Designing a minibinder against a Gemmatimonadota acyl-CoA thioesterase

The target was an acyl-CoA thioesterase from a Gemmatimonadota bacterium: MSDTLFRFQHPVDVRFKDIDIGGHAHHSHALVYIEEARAAYWCEVSGRSGLDGVDYILAEARIRYHARVLWPNRLAVGARVSRLGKRHFVMEYEVRSEDGELLVSAETTQVMYDYEAGASKPMPPRVRDAIDSRDGPFGPGGKPK

The starting binder had 72 residues: GEEPLTEPQFWYALSVEIEKRFKELSEKKGKEFSEEEEDKIMAKLEEEFKKNKSSFYLEKLKKLVREYLGLN

Computed backbone of the complex, before any changes:
Amino acid sequence: MSDTLFRFQHPVDVRFKDIDIGGHAHHSHALVYIEEARAAYWCEVSGRSGLDGVDYILAEARIRYHARVLWPNRLAVGARVSRLGKRHFVMEYEVRSEDGELLVSAETTQVMYDYEAGASKPMPPRVRDAIDSRDGPFGPGGKPK
Amino acid sequence: GEEPLTEPQFWYALSVEIEKRFKELSEKKGKEFSEEEEDKIMAKLEEEFKKNKSSFYLEKLKKLVREYLGLN
Repeated sequence: MSDTLFRFQHPVDVRFKDIDIGGHAHHSHALVYIEEARAAYWCEVSGRSGLDGVDYILAEARIRYHARVLWPNRLAVGARVSRLGKRHFVMEYEVRSEDGELLVSAETTQVMYDYEAGASKPMPPRVRDAIDSRDGPFGPGGKPK
Repeated sequence: GEEPLTEPQFWYALSVEIEKRFKELSEKKGKEFSEEEEDKIMAKLEEEFKKNKSSFYLEKLKKLVREYLGLN
């Protein structure tokens, strides 16, 4: 019965190699943590796996750092689609420590992409419906209703 | 906006602009566009983008989409 904004949750273990001389994970690793969650999300909604299943390109990322990411920690990365277009989708993320503290929030913009053709493509209707079912409904302009 | 579009930004901006304009034309004039018509616009805009990537701004993209749709 619990309903949170981030229904999809993906665990990510902070690796010792992520830690730099400052004693916490270098801020660039936030992109890796959210990418792992995005890939897992995509596997679920697309029904595909592996690198061949990732048929989008990243256009932009915006990251806000709330607190340091420490080792060891098992992060909970919440991910959701916040805007859904015919050929693109925007995702939001919350990276939380195992104790529930918000460490990083982020937003990424992805464009559906045909790597063989080198051009954008429409999102398959079945995938769009799956995203809509999970994080929707989405209305005109791809915004949540 | 103040910088030329990178290729991923071009595809994103194009997808947004085309969707917006198709919706406006559907609502205002009852005009619907097939996937073939959409693909032709996408291909035309890609062609224009590749001609001069270093000066292809968002405003140029918006202008070209309007011209294609307003002239047809």

Every structure and outcome here was a model's prediction, and none was tested by experiment.

1. The first mutant changed the binder's first helix: E to D at position 7, Q to R at 9 and E to T at 19. E7 had grazed target Y113 and G118, while Q9 had hydrogen-bonded to target E60, and E19 to the backbone of target K86. Relative to the starting design, our first incumbent, the predicted interaction was far weaker. No reliable pose emerged. Losing either hydrogen bond could have contributed.

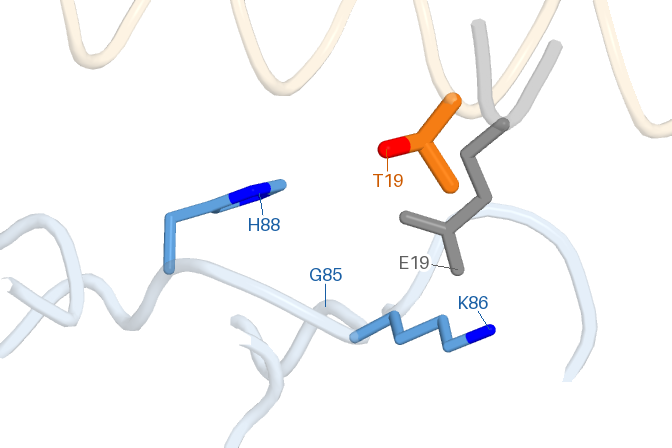
E to T at 19, laid onto the earlier design's pose near target G85, K86 and H88, with the old side chain gray, the new one orange and the target blue. These views use one predicted model apiece and draw its polar contacts as dashes; only those that persist from model to model count as bonds in the text.

2. Next came E to Q at position 38, in the second helix, where the glutamate had formed salt bridges with target K86 and R87. The mutant's predicted affinity sank below the incumbent's, and its placement was uncertain. Glutamine keeps the shape but drops the charge, suggesting that this basic target loop wanted an acidic partner.

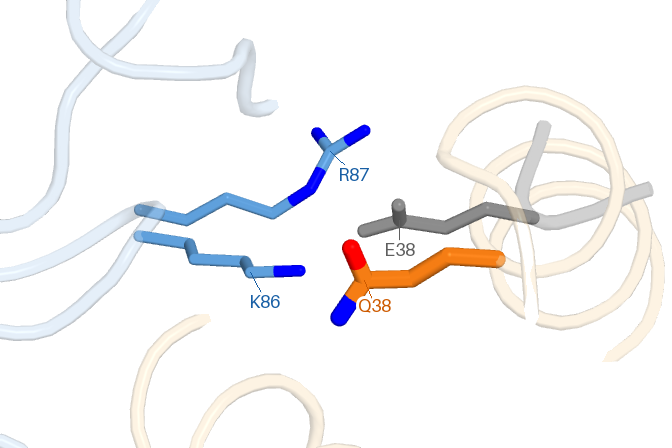
E to Q at 38, beside target K86 and R87.

3. We then tried K to E at position 20, a first-helix site with no steady target contact. Versus the incumbent, it was predicted to bind about equally well. The glutamate found no partner either, which probably explained why reversing the charge mattered so little.

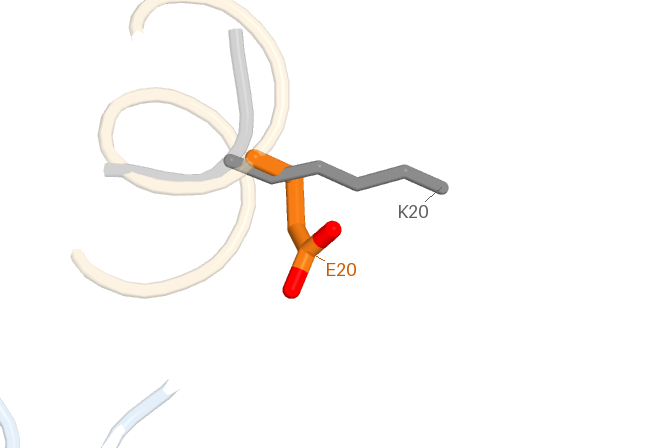
K to E at 20, with no target residue close enough to draw.

4. E to S at position 59 altered a third-helix residue that had no lasting hold on the target. Its computed binding was judged equivalent to the incumbent's. The serine also stayed out of the interface.

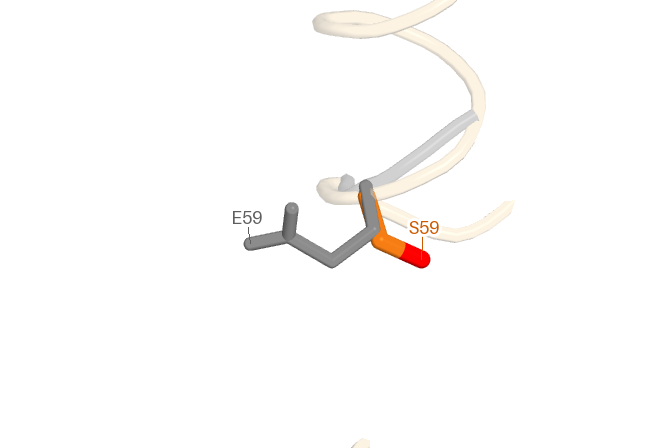
E to S at 59, with no target residue within drawing range.

5. E to K at position 7 reversed a charge that lightly touched target Y113 and G118. This left the modelled interaction neither stronger nor weaker than the incumbent's. Lysine brushed the same residues, so this edge seemed indifferent to the sign of the charge.

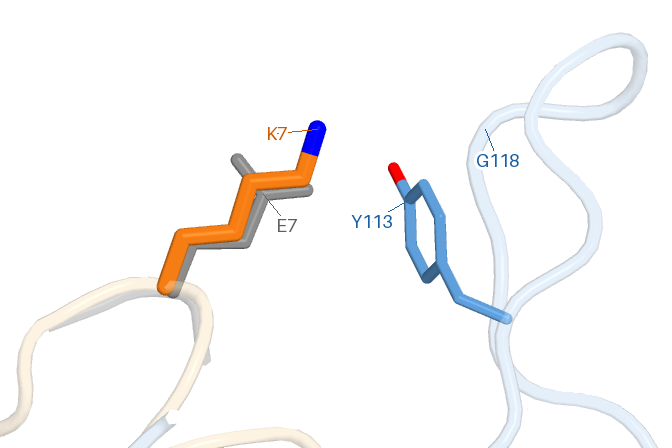
E to K at 7, near target Y113 and G118.

6. K to R at position 23 replaced a first-helix lysine that just reached target P140. Predicted affinity rose above the incumbent's, and this mutant took its place. Arginine skimmed both P140 and G141. Its broad, flat tip may have suited that surface, though such faint contacts explained little.

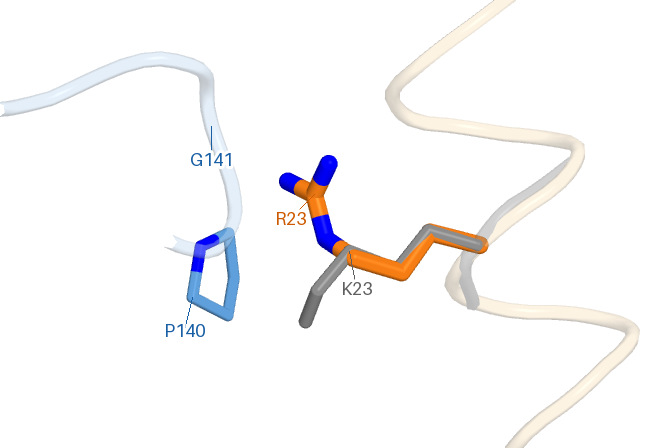
K to R at 23, near target P140 and G141.

7. This mutant combined Y to N at position 12 with D to E at 39. Y12 had rested on the target's strands at H88, T109 and V111, and D39 had formed a salt bridge with target R87. It was predicted to bind far worse than the incumbent, with no settled pose. Replacing a large ring with a small polar group plausibly cost packing, although the longer acid could also have hurt.

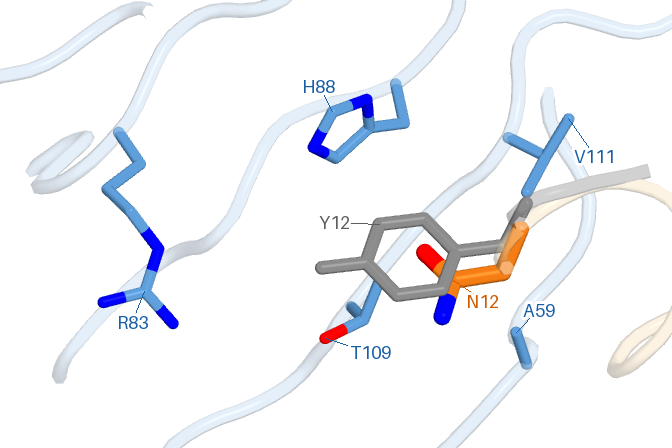
Y to N at 12, among target A59, R83, H88, T109 and V111.

8. We tried S to Y at position 15 and E to Y at 19. S15 had lain against target R87 and hydrogen-bonded to H88; E19 had touched target G85 and K86 and bonded to the latter's backbone. Computed binding was judged far worse than the incumbent's, and the pose was unresolved. Two bulky rings may have crowded the loop while disrupting those bonds.

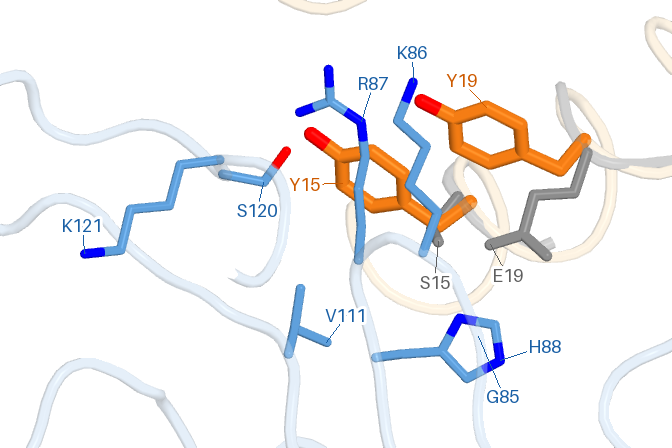
S to Y at 15 and E to Y at 19, laid onto the earlier design's pose near target G85 to H88, V111, S120 and K121.

9. Next were R to N at position 23, E to D at 35 and E to M at 38. R23 had brushed target P140 and G141, E35 had grazed target K86, and E38 had paired with both K86 and R87. The predicted interaction was weaker than the incumbent's, without a dependable pose. Losing the charge at 38 again was a likely contributor.

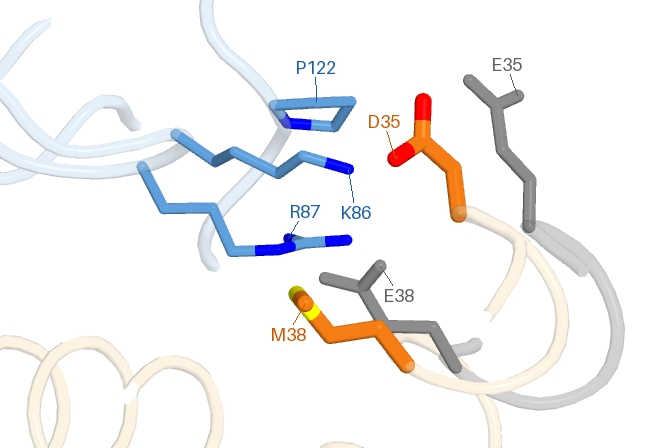
E to M at 38 and E to D at 35, near target K86, R87 and P122.

10. This mutant carried S to H at position 15, V to Q at 16 and E to D at 38. S15 had bonded to target H88, V16 had barely reached it, and E38 had engaged the basic loop. Predicted affinity fell far below the incumbent's, and no convincing pose formed. Since 38 stayed acidic, the larger side chains beside H88 were the likelier suspects.

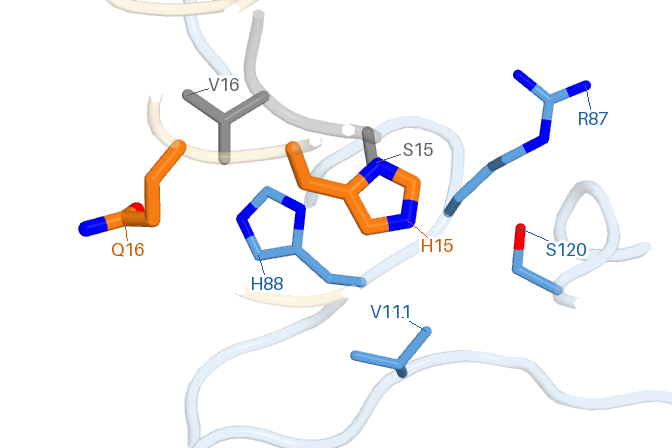
S to H at 15 and V to Q at 16, near target R87, H88, V111 and S120.

11. We combined Y to F at position 12, E to S at 19 and E to V at 46. Y12 had covered target H88, T109 and V111, E19 had bonded to the target's K86 backbone, and E46 had skimmed target G118 and A119. Versus the incumbent, this was predicted to bind far worse, with no trustworthy placement. Serine may have been too short to keep the backbone bond, but no mutation was isolated.

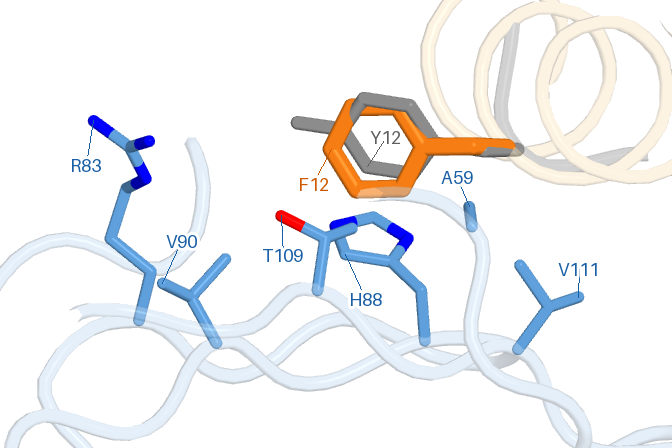
Y to F at 12, laid onto the earlier design's pose among target A59, R83, H88, V90, T109 and V111.

12. Then came P to K at position 8, E to N at 19 and E to A at 38. P8 had sat against target I57 and A59, and both glutamates had held the K86 loop. Modelled binding was judged far worse than the incumbent's, and the pose was indeterminate. Disturbing a nonpolar contact while removing two acids probably cost too much.

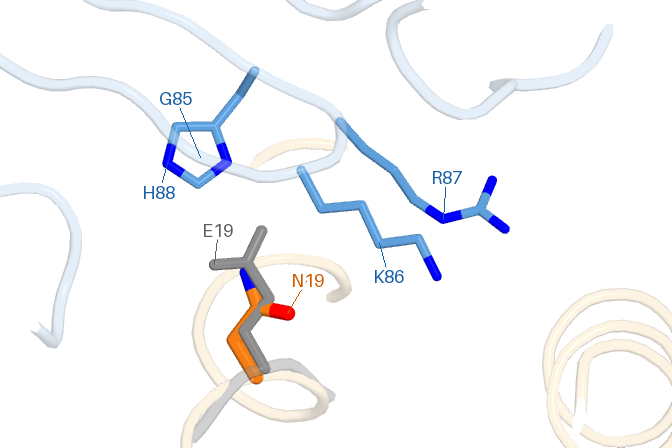
E to N at 19, laid onto the earlier design's pose near target G85, K86, R87 and H88.

13. This mutant had S to E at position 15, E to D at 19 and R to Y at 23, whose old residues had met target R87 and H88, G85 and K86, and P140 and G141, respectively. The predicted interaction was weaker than the incumbent's. E15 bonded to H88 and the backbone of K86 and R87, and binder E7 and W11 gained contacts. However, D19 and Y23 had no steady partners, Y12 left target V111, and E38 lost its salt bridge to R87 and its packing on K86. The longer residue at 15 may have won its bonds by displacing other contacts.

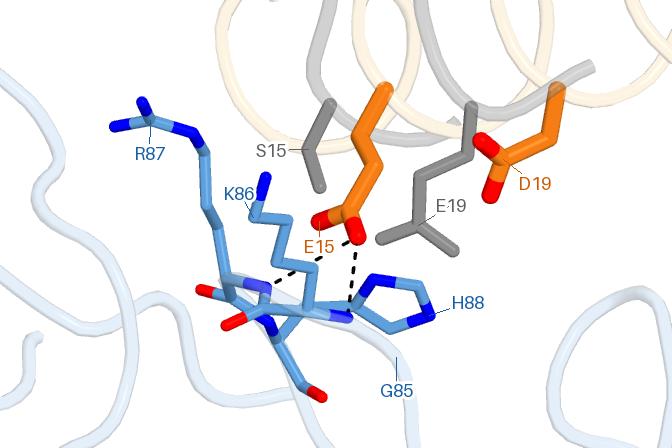
S to E at 15 and E to D at 19, beside target G85, K86, R87 and H88.

14. M to F at position 42 changed a second-helix residue that leaned on target R87. Predicted affinity climbed above the incumbent's, and the mutation was kept. F42 held the same partner, while binder W11 gained packing on target V111. A rigid aromatic face may have supported the arginine better than flexible methionine had.

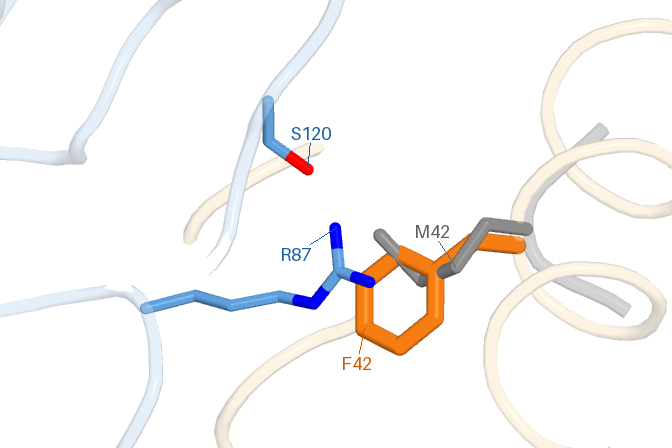
M to F at 42, near target R87 and S120.

15. We tried S to N at position 15, where the serine touched and hydrogen-bonded to target H88. It was predicted to bind far worse than the incumbent, and no clear pose remained. Even this modest enlargement was costly on its own, suggesting a tight site fitted to a small hydroxyl.

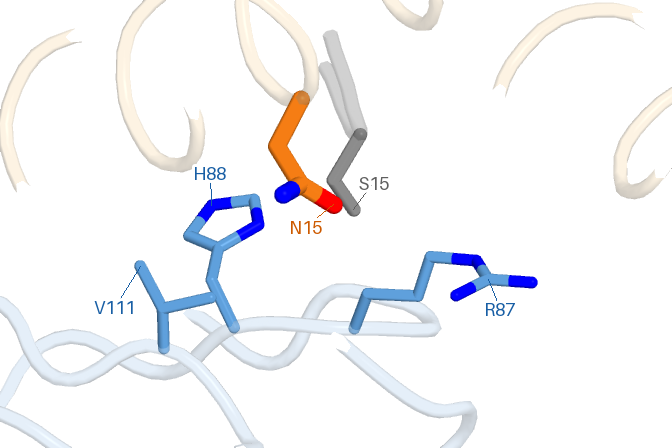
S to N at 15, near target R87, H88 and V111.

16. This mutant paired Y to F at position 12 with E to D at 19. Y12 had packed against target H88, T109 and V111; E19 had touched target G85 and bonded to the K86 backbone. Computed binding was judged better, making this the incumbent. F12 traded V111 for V90, and D19 kept the backbone bond. Binder Q9, V16 and R23 gained packing on target E60, H88 and P140, respectively. Dropping a hydroxyl and shortening the acid may have seated the helix more closely. Each mutation had appeared in a losing mutant, so context evidently mattered.

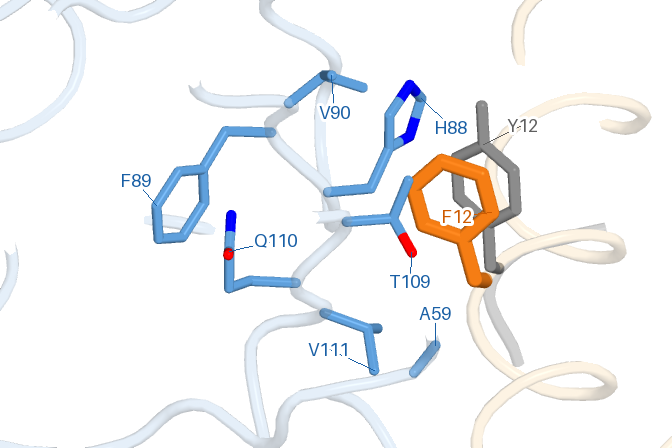
Y to F at 12, among target A59, H88, F89, V90, T109, Q110 and V111.

17. V to L at position 16 enlarged a residue now resting on target H88. Relative to the incumbent, the predicted interaction became far weaker, with no credible pose. Leucine was also nonpolar, so its extra reach probably crowded the histidine.

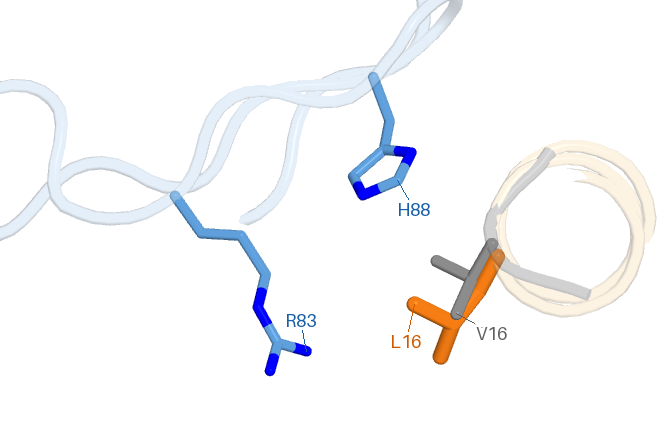
V to L at 16, near target R83 and H88.

18. We combined I to S at position 18, K to E at 20 and E to D at 38. Neither I18 nor K20 had steady target contacts, whereas E38 had salt bridges to target K86 and R87. Predicted affinity rose above the incumbent's, and all three mutations were carried forward. S18 remained unengaged, E20 grazed target G141, and D38 paired only with R87. K86 instead gained a salt bridge from binder D19 and packing from binder F33. This division of the basic loop between acids may have helped, though no single mutation could be credited.

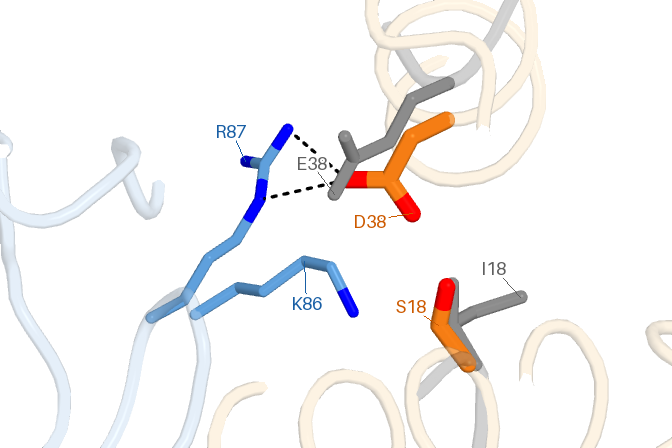
E to D at 38 and I to S at 18, with target K86 and R87.

19. E to A at position 47 trimmed a second-helix residue with no steady target contact. It was predicted to bind about as well as the incumbent, which stayed. Alanine made no contact either. Binder D19 lost its salt bridge and F33 its packing with target K86, so those contacts may have been marginal.

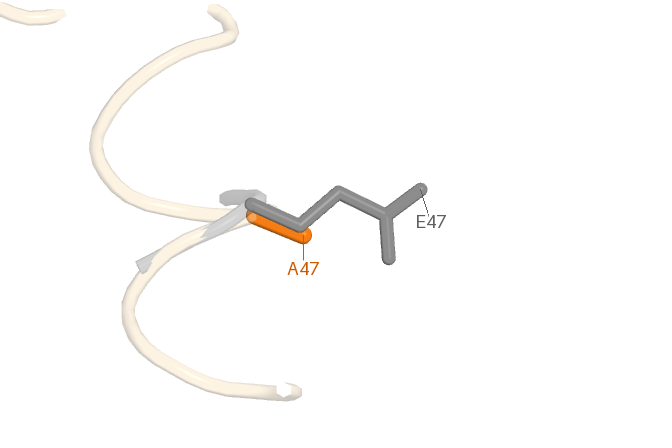
E to A at 47, with no target residue near enough to show.

The best design was mutant 18, predicted to bind far better than the start, with a confidently modelled interface: GEEPLTEPQFWFALSVESDERFRELSEKKGKEFSEEEDDKIFAKLEEEFKKNKSSFYLEKLKKLVREYLGLN

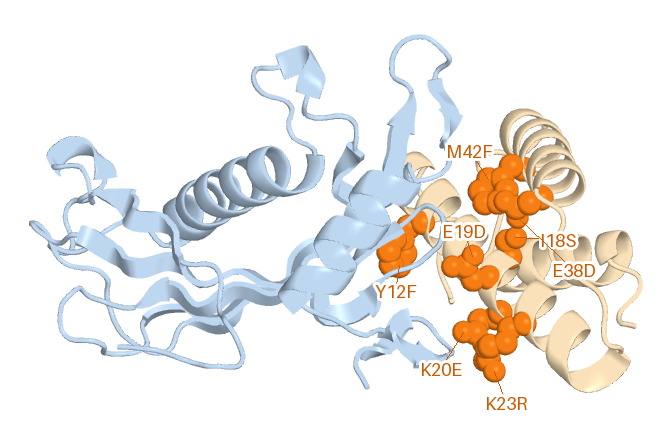
The final complex, with the target pale blue, the binder pale orange and the side chains that differ from the start as orange spheres.

Overall, the predictions favored a closely fitted first helix across the target's strands. Binder P8 lay on target I57 and A59, Q9 bonded to E60, and W11 covered V111, Y113, A119 and S120. An aromatic at 12, ultimately phenylalanine, packed on H88, V90 and T109. Beside target H88, the preference was for small residues, serine at 15 and valine at 16, while arginine at 23 reached target P140.

At the target's basic loop, the predictions favored acids backed by aromatics: binder D19 and F33 at K86, and D38, D39 and F42 at R87. Binder positions 7, 20, 47 and 59 tolerated the single mutations tried. The changes to avoid were enlarging 15 or 16 and neutralizing 38, and probably also removing the ring at 12 or the acid at 19, although those last two were only tried alongside other mutations.